A tryptophan near the end of the target chain is the landmark of this site, a stretch of helices bearing leucines, isoleucines and a methionine, with charged residues alongside. The target is a bacterial mobilisation domain-containing protein, possibly one domain of it, and the binder is a 94-residue minibinder. All structures and outcomes here are computed predictions of the interface, not measurements.

Target: MEKENKNRTRWLHLRLTTAEYEILQKQFSKSTCRKLSEYARKNLLQKPLVLKYRNESLDELMGELILTRKHLNAVGNNFNQAVKKLHTLNQIPEFKHWITVYELEKKVVYTAIDSIKKNIENLSQKWLQS

Starting binder: SPGHDLLLQLMFQLIKLLLKNAKDLKELDGILDLAIRVVEVLKKAIEEGLSVKEVAEELAAILKEKEEAFKDNPKLQQAAAKYRKIIEEIAKAH

A model of the two together, with the target as the first chain:
Amino acid sequence: MEKENKNRTRWLHLRLTTAEYEILQKQFSKSTCRKLSEYARKNLLQKPLVLKYRNESLDELMGELILTRKHLNAVGNNFNQAVKKLHTLNQIPEFKHWITVYELEKKVVYTAIDSIKKNIENLSQKWLQS
Amino acid sequence: SPGHDLLLQLMFQLIKLLLKNAKDLKELDGILDLAIRVVEVLKKAIEEGLSVKEVAEELAAILKEKEEAFKDNPKLQQAAAKYRKIIEEIAKAH
């Protein structure tokens, strides 16, 4: 014979900054919960592991990596287009233009690679110190 | 945790080594793909609270895939293989 007591008899007391409270209220307002206490309890009990703060440095690195890869793909596409045009070009100036654009865009990619190396160094130090 | 910090340091060290030794744009693309996937795993670990073992196992799988992708450049392939083995030992230890 097992009968669960559904009355809540224990308290959890937390202090929040004004900013933390505003974040919690915003998340609560988007939920289907009727009361803030219900929302808070659900999140505390249903989350599988201790919450970790999102690392802004990881988000910044991700954006830089994705953008750099887009530039790299554009350079590769422009090169392929230049090769295809080689069969149709009768004049050196048009091919020279394509090569010049390719070299400029390749330089942009290598500059972005250097920025990524610097960002990785900074993120590694910031991660270990925080 | 110290284990998560070690995995992050190892993977970023590997990425820097690979970028130093890349010879062409195809290899750069593969290295950027690796870097993106590493950051995705690390963010997932923060958001979902993955253990050191779980993170190491995901990273090792990515590195095994990259060893094959880098087969035409022995410096890249050997670096990926070396770090994968280190990551696998970390997974076993946890």

The tryptophan is target W127. At the start, binder helix 1 lies along the target from I113 to L128, while binder helix 2 mainly follows target L58 to V75. Each round makes one or more swaps in the reference, the best design so far, which is initially the starting binder. Swaps always name binder residues.

## Round 1: L28K+D33E+V39L+E47G

Once L28K+D33E+V39L+E47G is introduced, the binder is predicted to bind more weakly. In the reference, binder L28 rests on target Y110, binder D33 pairs with target R69, and binder V39 sits among target L58, L61 and M62. Binder E47 has no steady partner. The variant cannot be placed reliably, so a charge at 28 and crowding at 39 are only candidate causes.

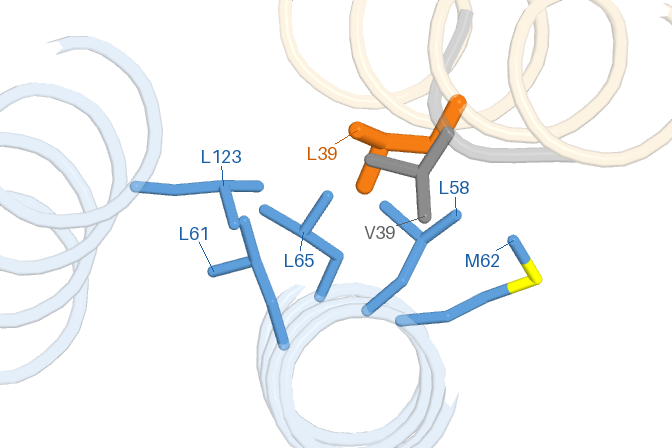
V39L beside target L58, L61, M62, L65 and L123, with the old side chain gray, the new one orange and target residues blue. In every panel, a dashed line is a polar contact in that particular model; the description keeps to bonds found in a majority of the models.

## Round 2: I46Q+E47Q

The binder bearing I46Q+E47Q is expected to stick less well than the reference. Binder I46, on helix 2, only grazes target R54, N55, L58 and W127, and the glutamines have no dependable modelled position. Such faint contacts do not explain the loss.

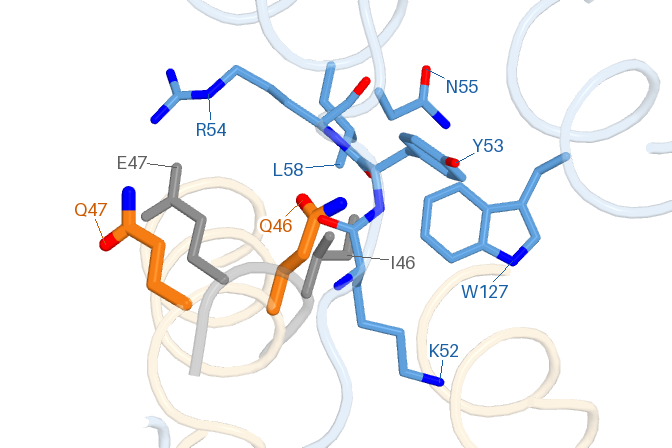
I46Q+E47Q, overlaid on the earlier pose, near target R54, N55, L58 and W127.

## Round 3: F12V

After F12V, the binder is predicted to bind more loosely. The ring of binder F12 reaches from helix 1 to target L61, I120 and L123, bridging two helices. The variant's placement is uncertain, but valine is plausibly too short to span that gap in this arrangement.

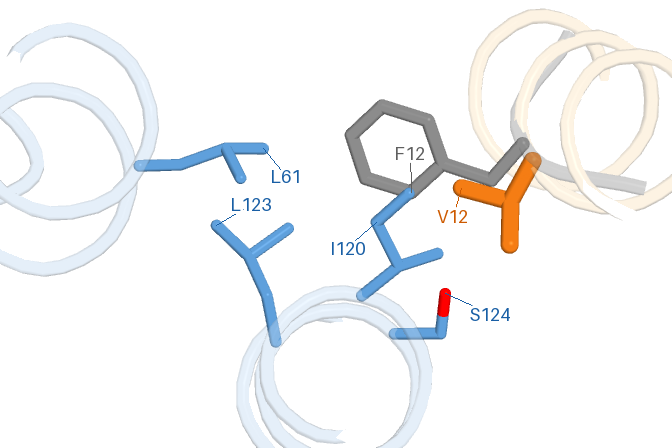
F12V, overlaid on the earlier pose, with target L61, I120, L123 and S124.

## Round 4: L28N+I46R

With L28N+I46R introduced, predicted binding weakens. Polar asparagine replaces the leucine against target Y110, and arginine brings positive charge to a position near target R54. Either could hurt, and no clear complex emerges to tell them apart.

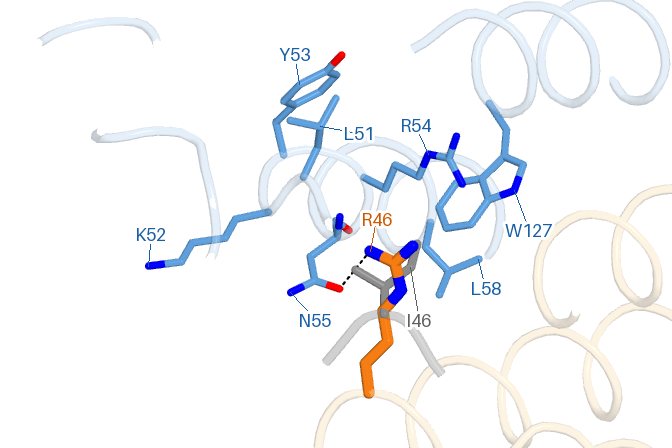
I46R near target Y53, R54, N55, L58 and W127.

## Round 5: A35V

The binder bearing A35V is modelled to hold the target less well than the reference. Binder A35, on helix 2, lies against target L65. The variant finds no convincing fit, which suggests little room for a branched side chain. Valine also favors helices less than alanine does.

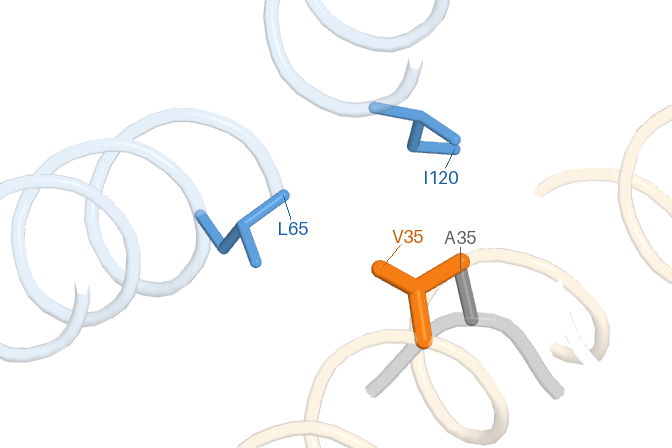
A35V with target L65 and I120.

## Round 6: D5Y+D29H

After D5Y+D29H, looser binding is expected. Binder D5 hydrogen-bonds to target W127, while binder D29 forms a salt bridge with target R69. The new contacts are unresolved, but histidine cannot supply the negative charge that the arginine pairs with, which may contribute.

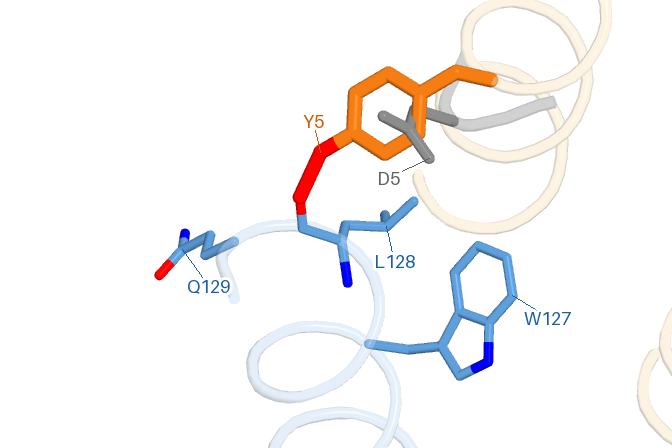
D5Y beside target W127, L128 and Q129.

## Round 7: D29M+I36R

Once D29M+I36R is in place, computed affinity falls. Methionine removes an acidic partner of target R69, and arginine puts a charge where binder I36 meets the nonpolar target M62, L65 and I66. Both look costly, though the variant's docking is too uncertain to assign blame.

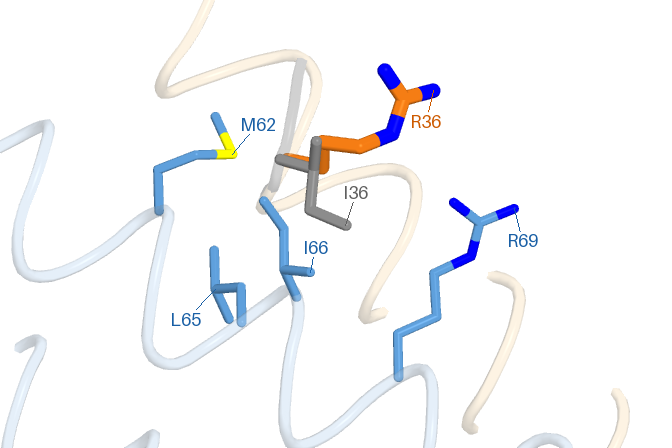
I36R with target M62, L65, I66 and R69.

## Round 8: D5I+K43Y

The binder bearing D5I+K43Y is predicted to stick worse than the reference. An isoleucine side chain cannot keep the hydrogen bond to target W127, nor can tyrosine keep the salt bridge from binder K43 to target D59. What they do instead is unclear.

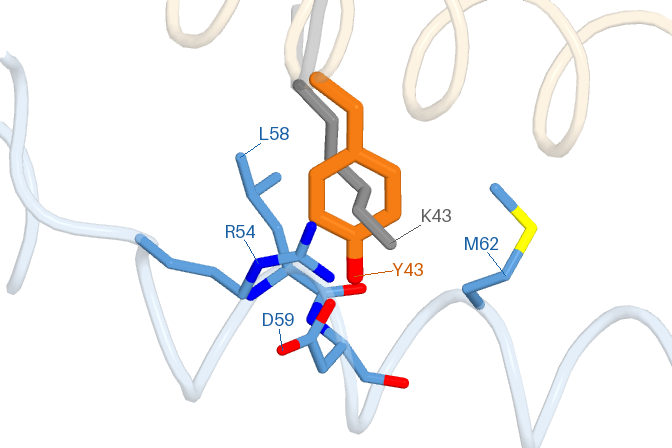
K43Y, overlaid on the earlier pose, with target R54, L58, D59 and M62.

## Round 9: K43N

After K43N, the binder is expected to bind more loosely. This lysine on helix 2 lays its hydrocarbon stem on target L58 and offers its charge to target D59. Asparagine is short and neutral, so it probably does neither job well, although no trustworthy structure confirms this.

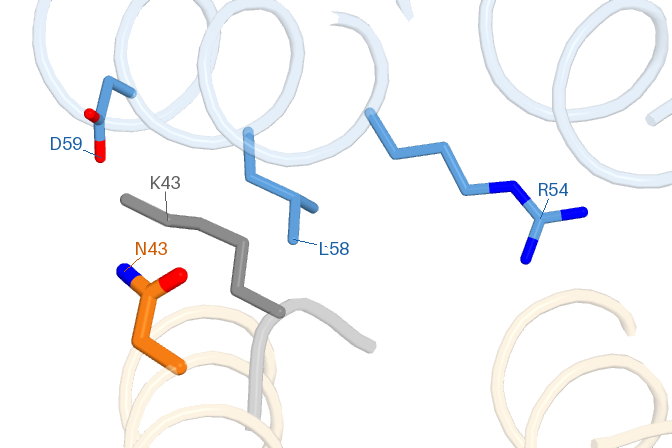
K43N with target R54, L58 and D59.

## Round 10: F12V+D29E+E40K+I46K

Introducing F12V+D29E+E40K+I46K gives a weaker binder in the prediction. The swaps shrink position 12, lengthen the acid facing target R69, reverse the charge beside target M62 and add a lysine near target R54. The binding mode is undetermined, and round 3 suggests F12V alone could account for a loss.

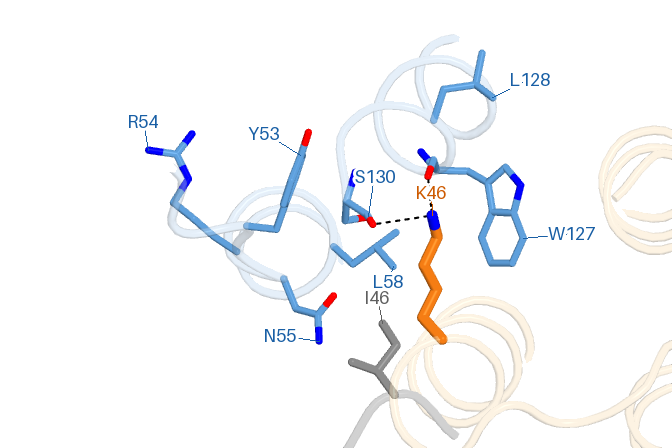
I46K near target R54, N55, L58 and W127.

## Round 11: E47D

The binder bearing E47D is predicted to stick about as well as the reference. Glutamate has no lasting contact here, and aspartate merely brushes target N55, as suits a peripheral position. Binder K16 and I46 gain packing on target E121 and L51, respectively, without clear benefit. The swap is not kept.

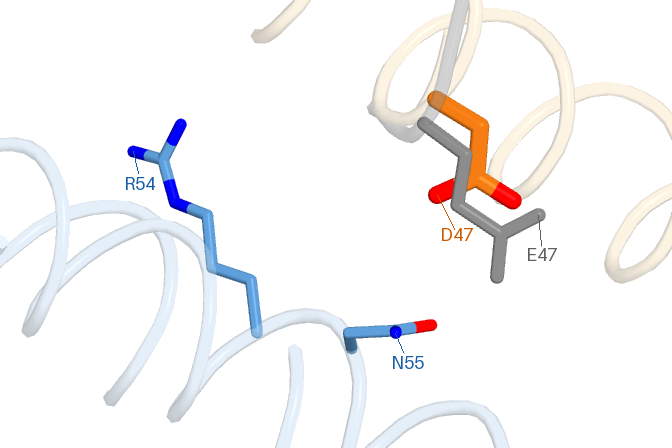
E47D near target R54 and N55.

## Round 12: L7V+F12V

After L7V+F12V, modelled binding is looser. Binder L7 has no regular contact with the target, so losing the ring against target L61, I120 and L123 is the likelier cause, though the variant's orientation is unsettled. The starting binder remains the reference.

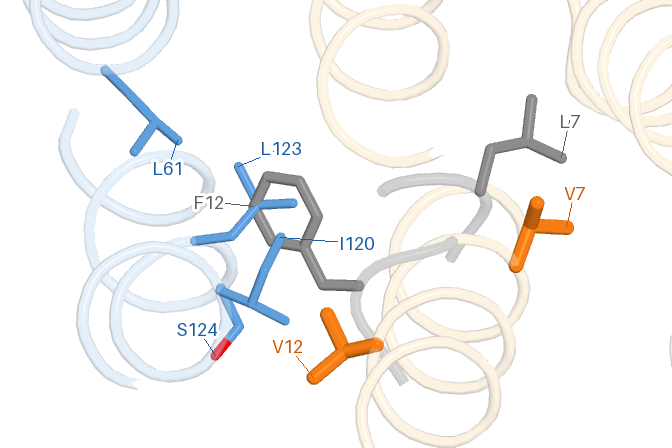
L7V+F12V with target L61, I120, L123 and S124.

## Round 13: L19A+V38A+L42E+I46Y

Once L19A+V38A+L42E+I46Y is introduced, the binder is predicted to bind more tightly, and it becomes the reference. Binder Y46 lies against target V50 and N55, where isoleucine made only glancing contacts. Binder A19 meets target I120 instead of I113 and K117. Binder E42 gives up leucine's contact with target L58, and position 38 still has no steady partner.

Elsewhere, binder F12 gains target S124, W127 and L128, while binder D5 loses target W127 and binder L8 loses target L123. This suggests that the binder slides toward the end of the target chain. No single swap can take the credit.

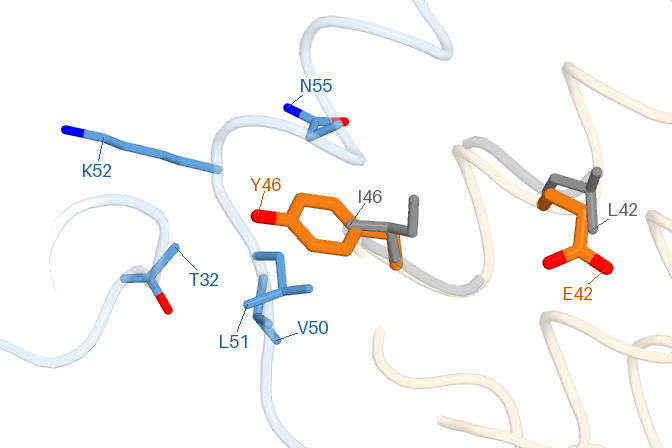
L42E+I46Y, with the old binder overlaid on the new pose, near target V50, L51, K52 and N55.

## Round 14: K16S

The binder bearing K16S is expected to hold on about as well as the reference. On helix 1, packing against target E121 gives way to a hydrogen bond with the same residue, and binder Y46 gains a hydrogen bond to the backbone of target L51. The trade appears even, and the reference keeps lysine.

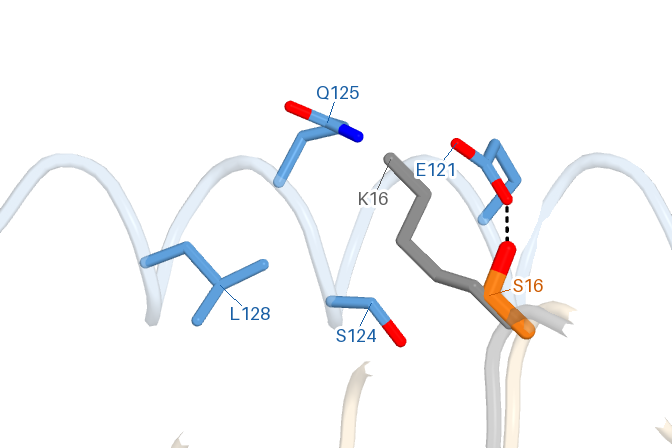
K16S with target E121, S124, Q125 and L128.

## Round 15: K23L+L28D

After K23L+L28D, the binder is predicted to bind far more loosely. Binder K23, in a loop, only skims target I113, whereas binder L28 now nestles against target I113, I116 and K117. The variant has no reliable placement. Burying aspartate against isoleucines is the likelier problem, but the swaps are not tested separately.

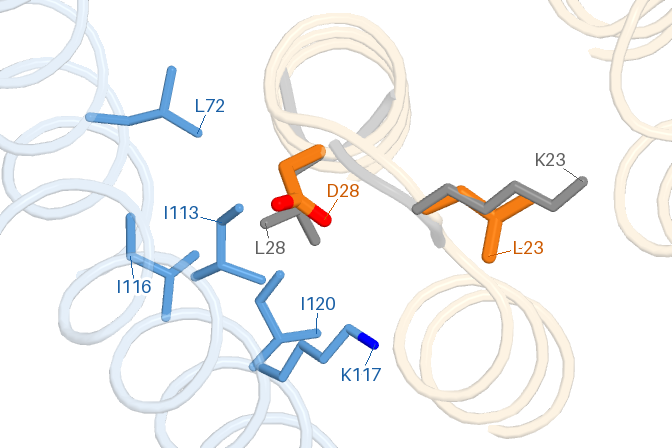
K23L+L28D, overlaid on the earlier pose, with target L72, I113, I116, K117 and I120.

## Round 16: L8K

With L8K introduced, predicted binding becomes far tighter, and the swap is carried forward. Leucine at this helix 1 position simply leans on target W127. Lysine packs against target W127 and L128 and hydrogen-bonds to the backbone of target W127 and S130, with further bonding to S130.

Its long stem and charged tip probably suit the end of a helix, where backbone oxygens are exposed. That apparently outweighs the nearby positive charge of target R54 and the loss of that arginine's salt bridge with binder D5. Binder M11 and A38 also close on target W127, while binder F12 leaves target L61 and W127 and picks up Q125.

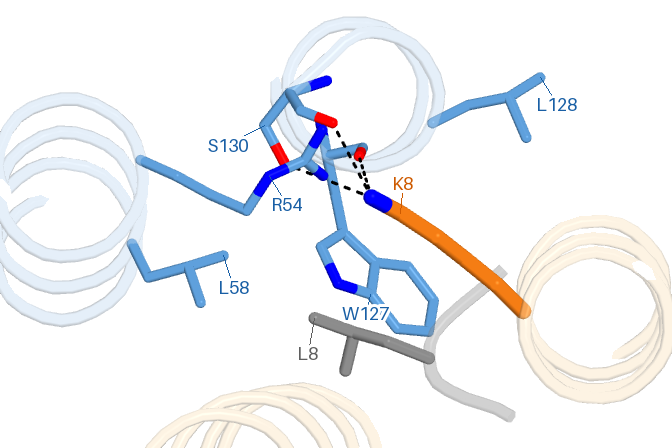
L8K with target R54, L58, W127, L128 and S130.

## Round 17: F12V+I36M

The binder bearing F12V+I36M is modelled to stick better than the reference, and replaces it. Binder V12 keeps target S124 and L128 and exchanges Q125 for W127. Binder M36 keeps target M62 and L65 but loses I66. Binder K16 gains packing on target S124 and a hydrogen bond to target Q125, and binder E42 reaches target W127.

Compare round 3, where F12V removes a ring that bridges two helices. By now the ring has left that spot, which may be why valine is acceptable. The gain could come from either swap or both.

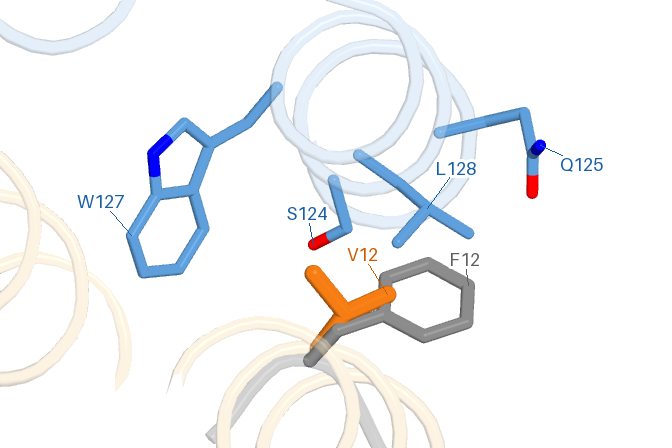
F12V with target S124, Q125, W127 and L128.

## Round 18: L25P

After L25P, much looser binding is expected. Binder L25, early in helix 2, touches target L72, V109 and I113, and proline loses V109. Target L72 trades binder D29 for binder L28, and binder Y46 loses target L58. These changes seem modest for so large a drop, so proline's constrained backbone may also disturb how the helix sits.

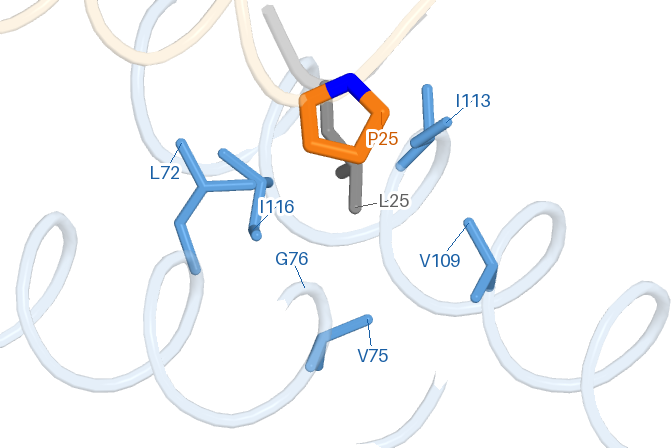
L25P with target L72, V75, V109 and I113.

## Round 19: K16H+A22D+L32Y+Y46W

Once K16H+A22D+L32Y+Y46W is introduced, the binder is predicted to be far weaker. Binder H16 hydrogen-bonds to target E121 and S124 instead of Q125. Binder D22 loses alanine's backbone hydrogen bond to target K117, and binder W46 loses tyrosine's hydrogen bond to target R54.

Binder Y32 keeps leucine's contacts, adds target L65 and I116, and hydrogen-bonds to target N119 and the I116 backbone. Yet binder A19 and I31 both lose target I120, so the larger ring may be prying its neighbours away. Whichever swap is responsible, new contacts alone do not ensure a better design.

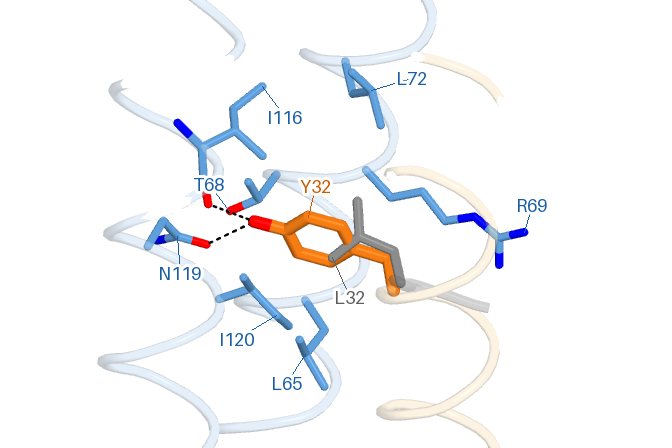
L32Y with target L65, T68, R69, I116, N119 and I120.

## What this target wants

The best design is that of round 17, carrying L8K+F12V+L19A+I36M+V38A+L42E+I46Y. It is predicted to bind far better than the start, with a confidently modelled interface.

Final binder: SPGHDLLKQLMVQLIKLLAKNAKDLKELDGILDLAMRAVEVEKKAYEEGLSVKEVAEELAAILKEKEEAFKDNPKLQQAAAKYRKIIEEIAKAH

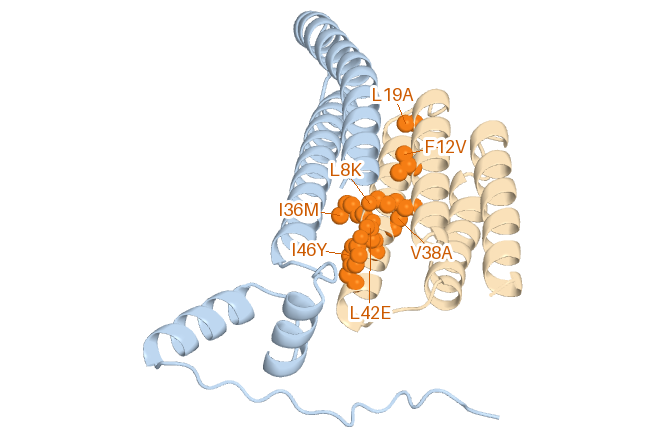
The whole final complex, with the target pale blue, the binder pale orange and side chains that differ from the start as orange spheres.

The predictions favor a binder that surrounds target W127, here with positions 8, 11, 12, 38, 39 and 42. The clearest single gain is lysine at 8, which both packs and bonds to the end of the target chain. The size favored at 12 appears to depend on the pose: phenylalanine where it bridges helices, while valine serves in the final arrangement.

Along helix 2, they favor a nonpolar face: leucines at 25, 28 and 32 toward target L72, I113 and I120, a small alanine at 35 against target L65, and methionine at 36 and valine at 39 on target M62. Polar partners flank this face, with acids at 29 and 33 for target R69, lysine at 43 for target D59 and tyrosine at 46 for target R54. Of these, only 25, 35 and 43 are tested alone.

The predictions argue against proline at 25, valine at 35 and a short neutral residue at 43. Less directly, from combined swaps, they disfavor polar or charged side chains at 28, arginine at 36 and a bulky ring at 32.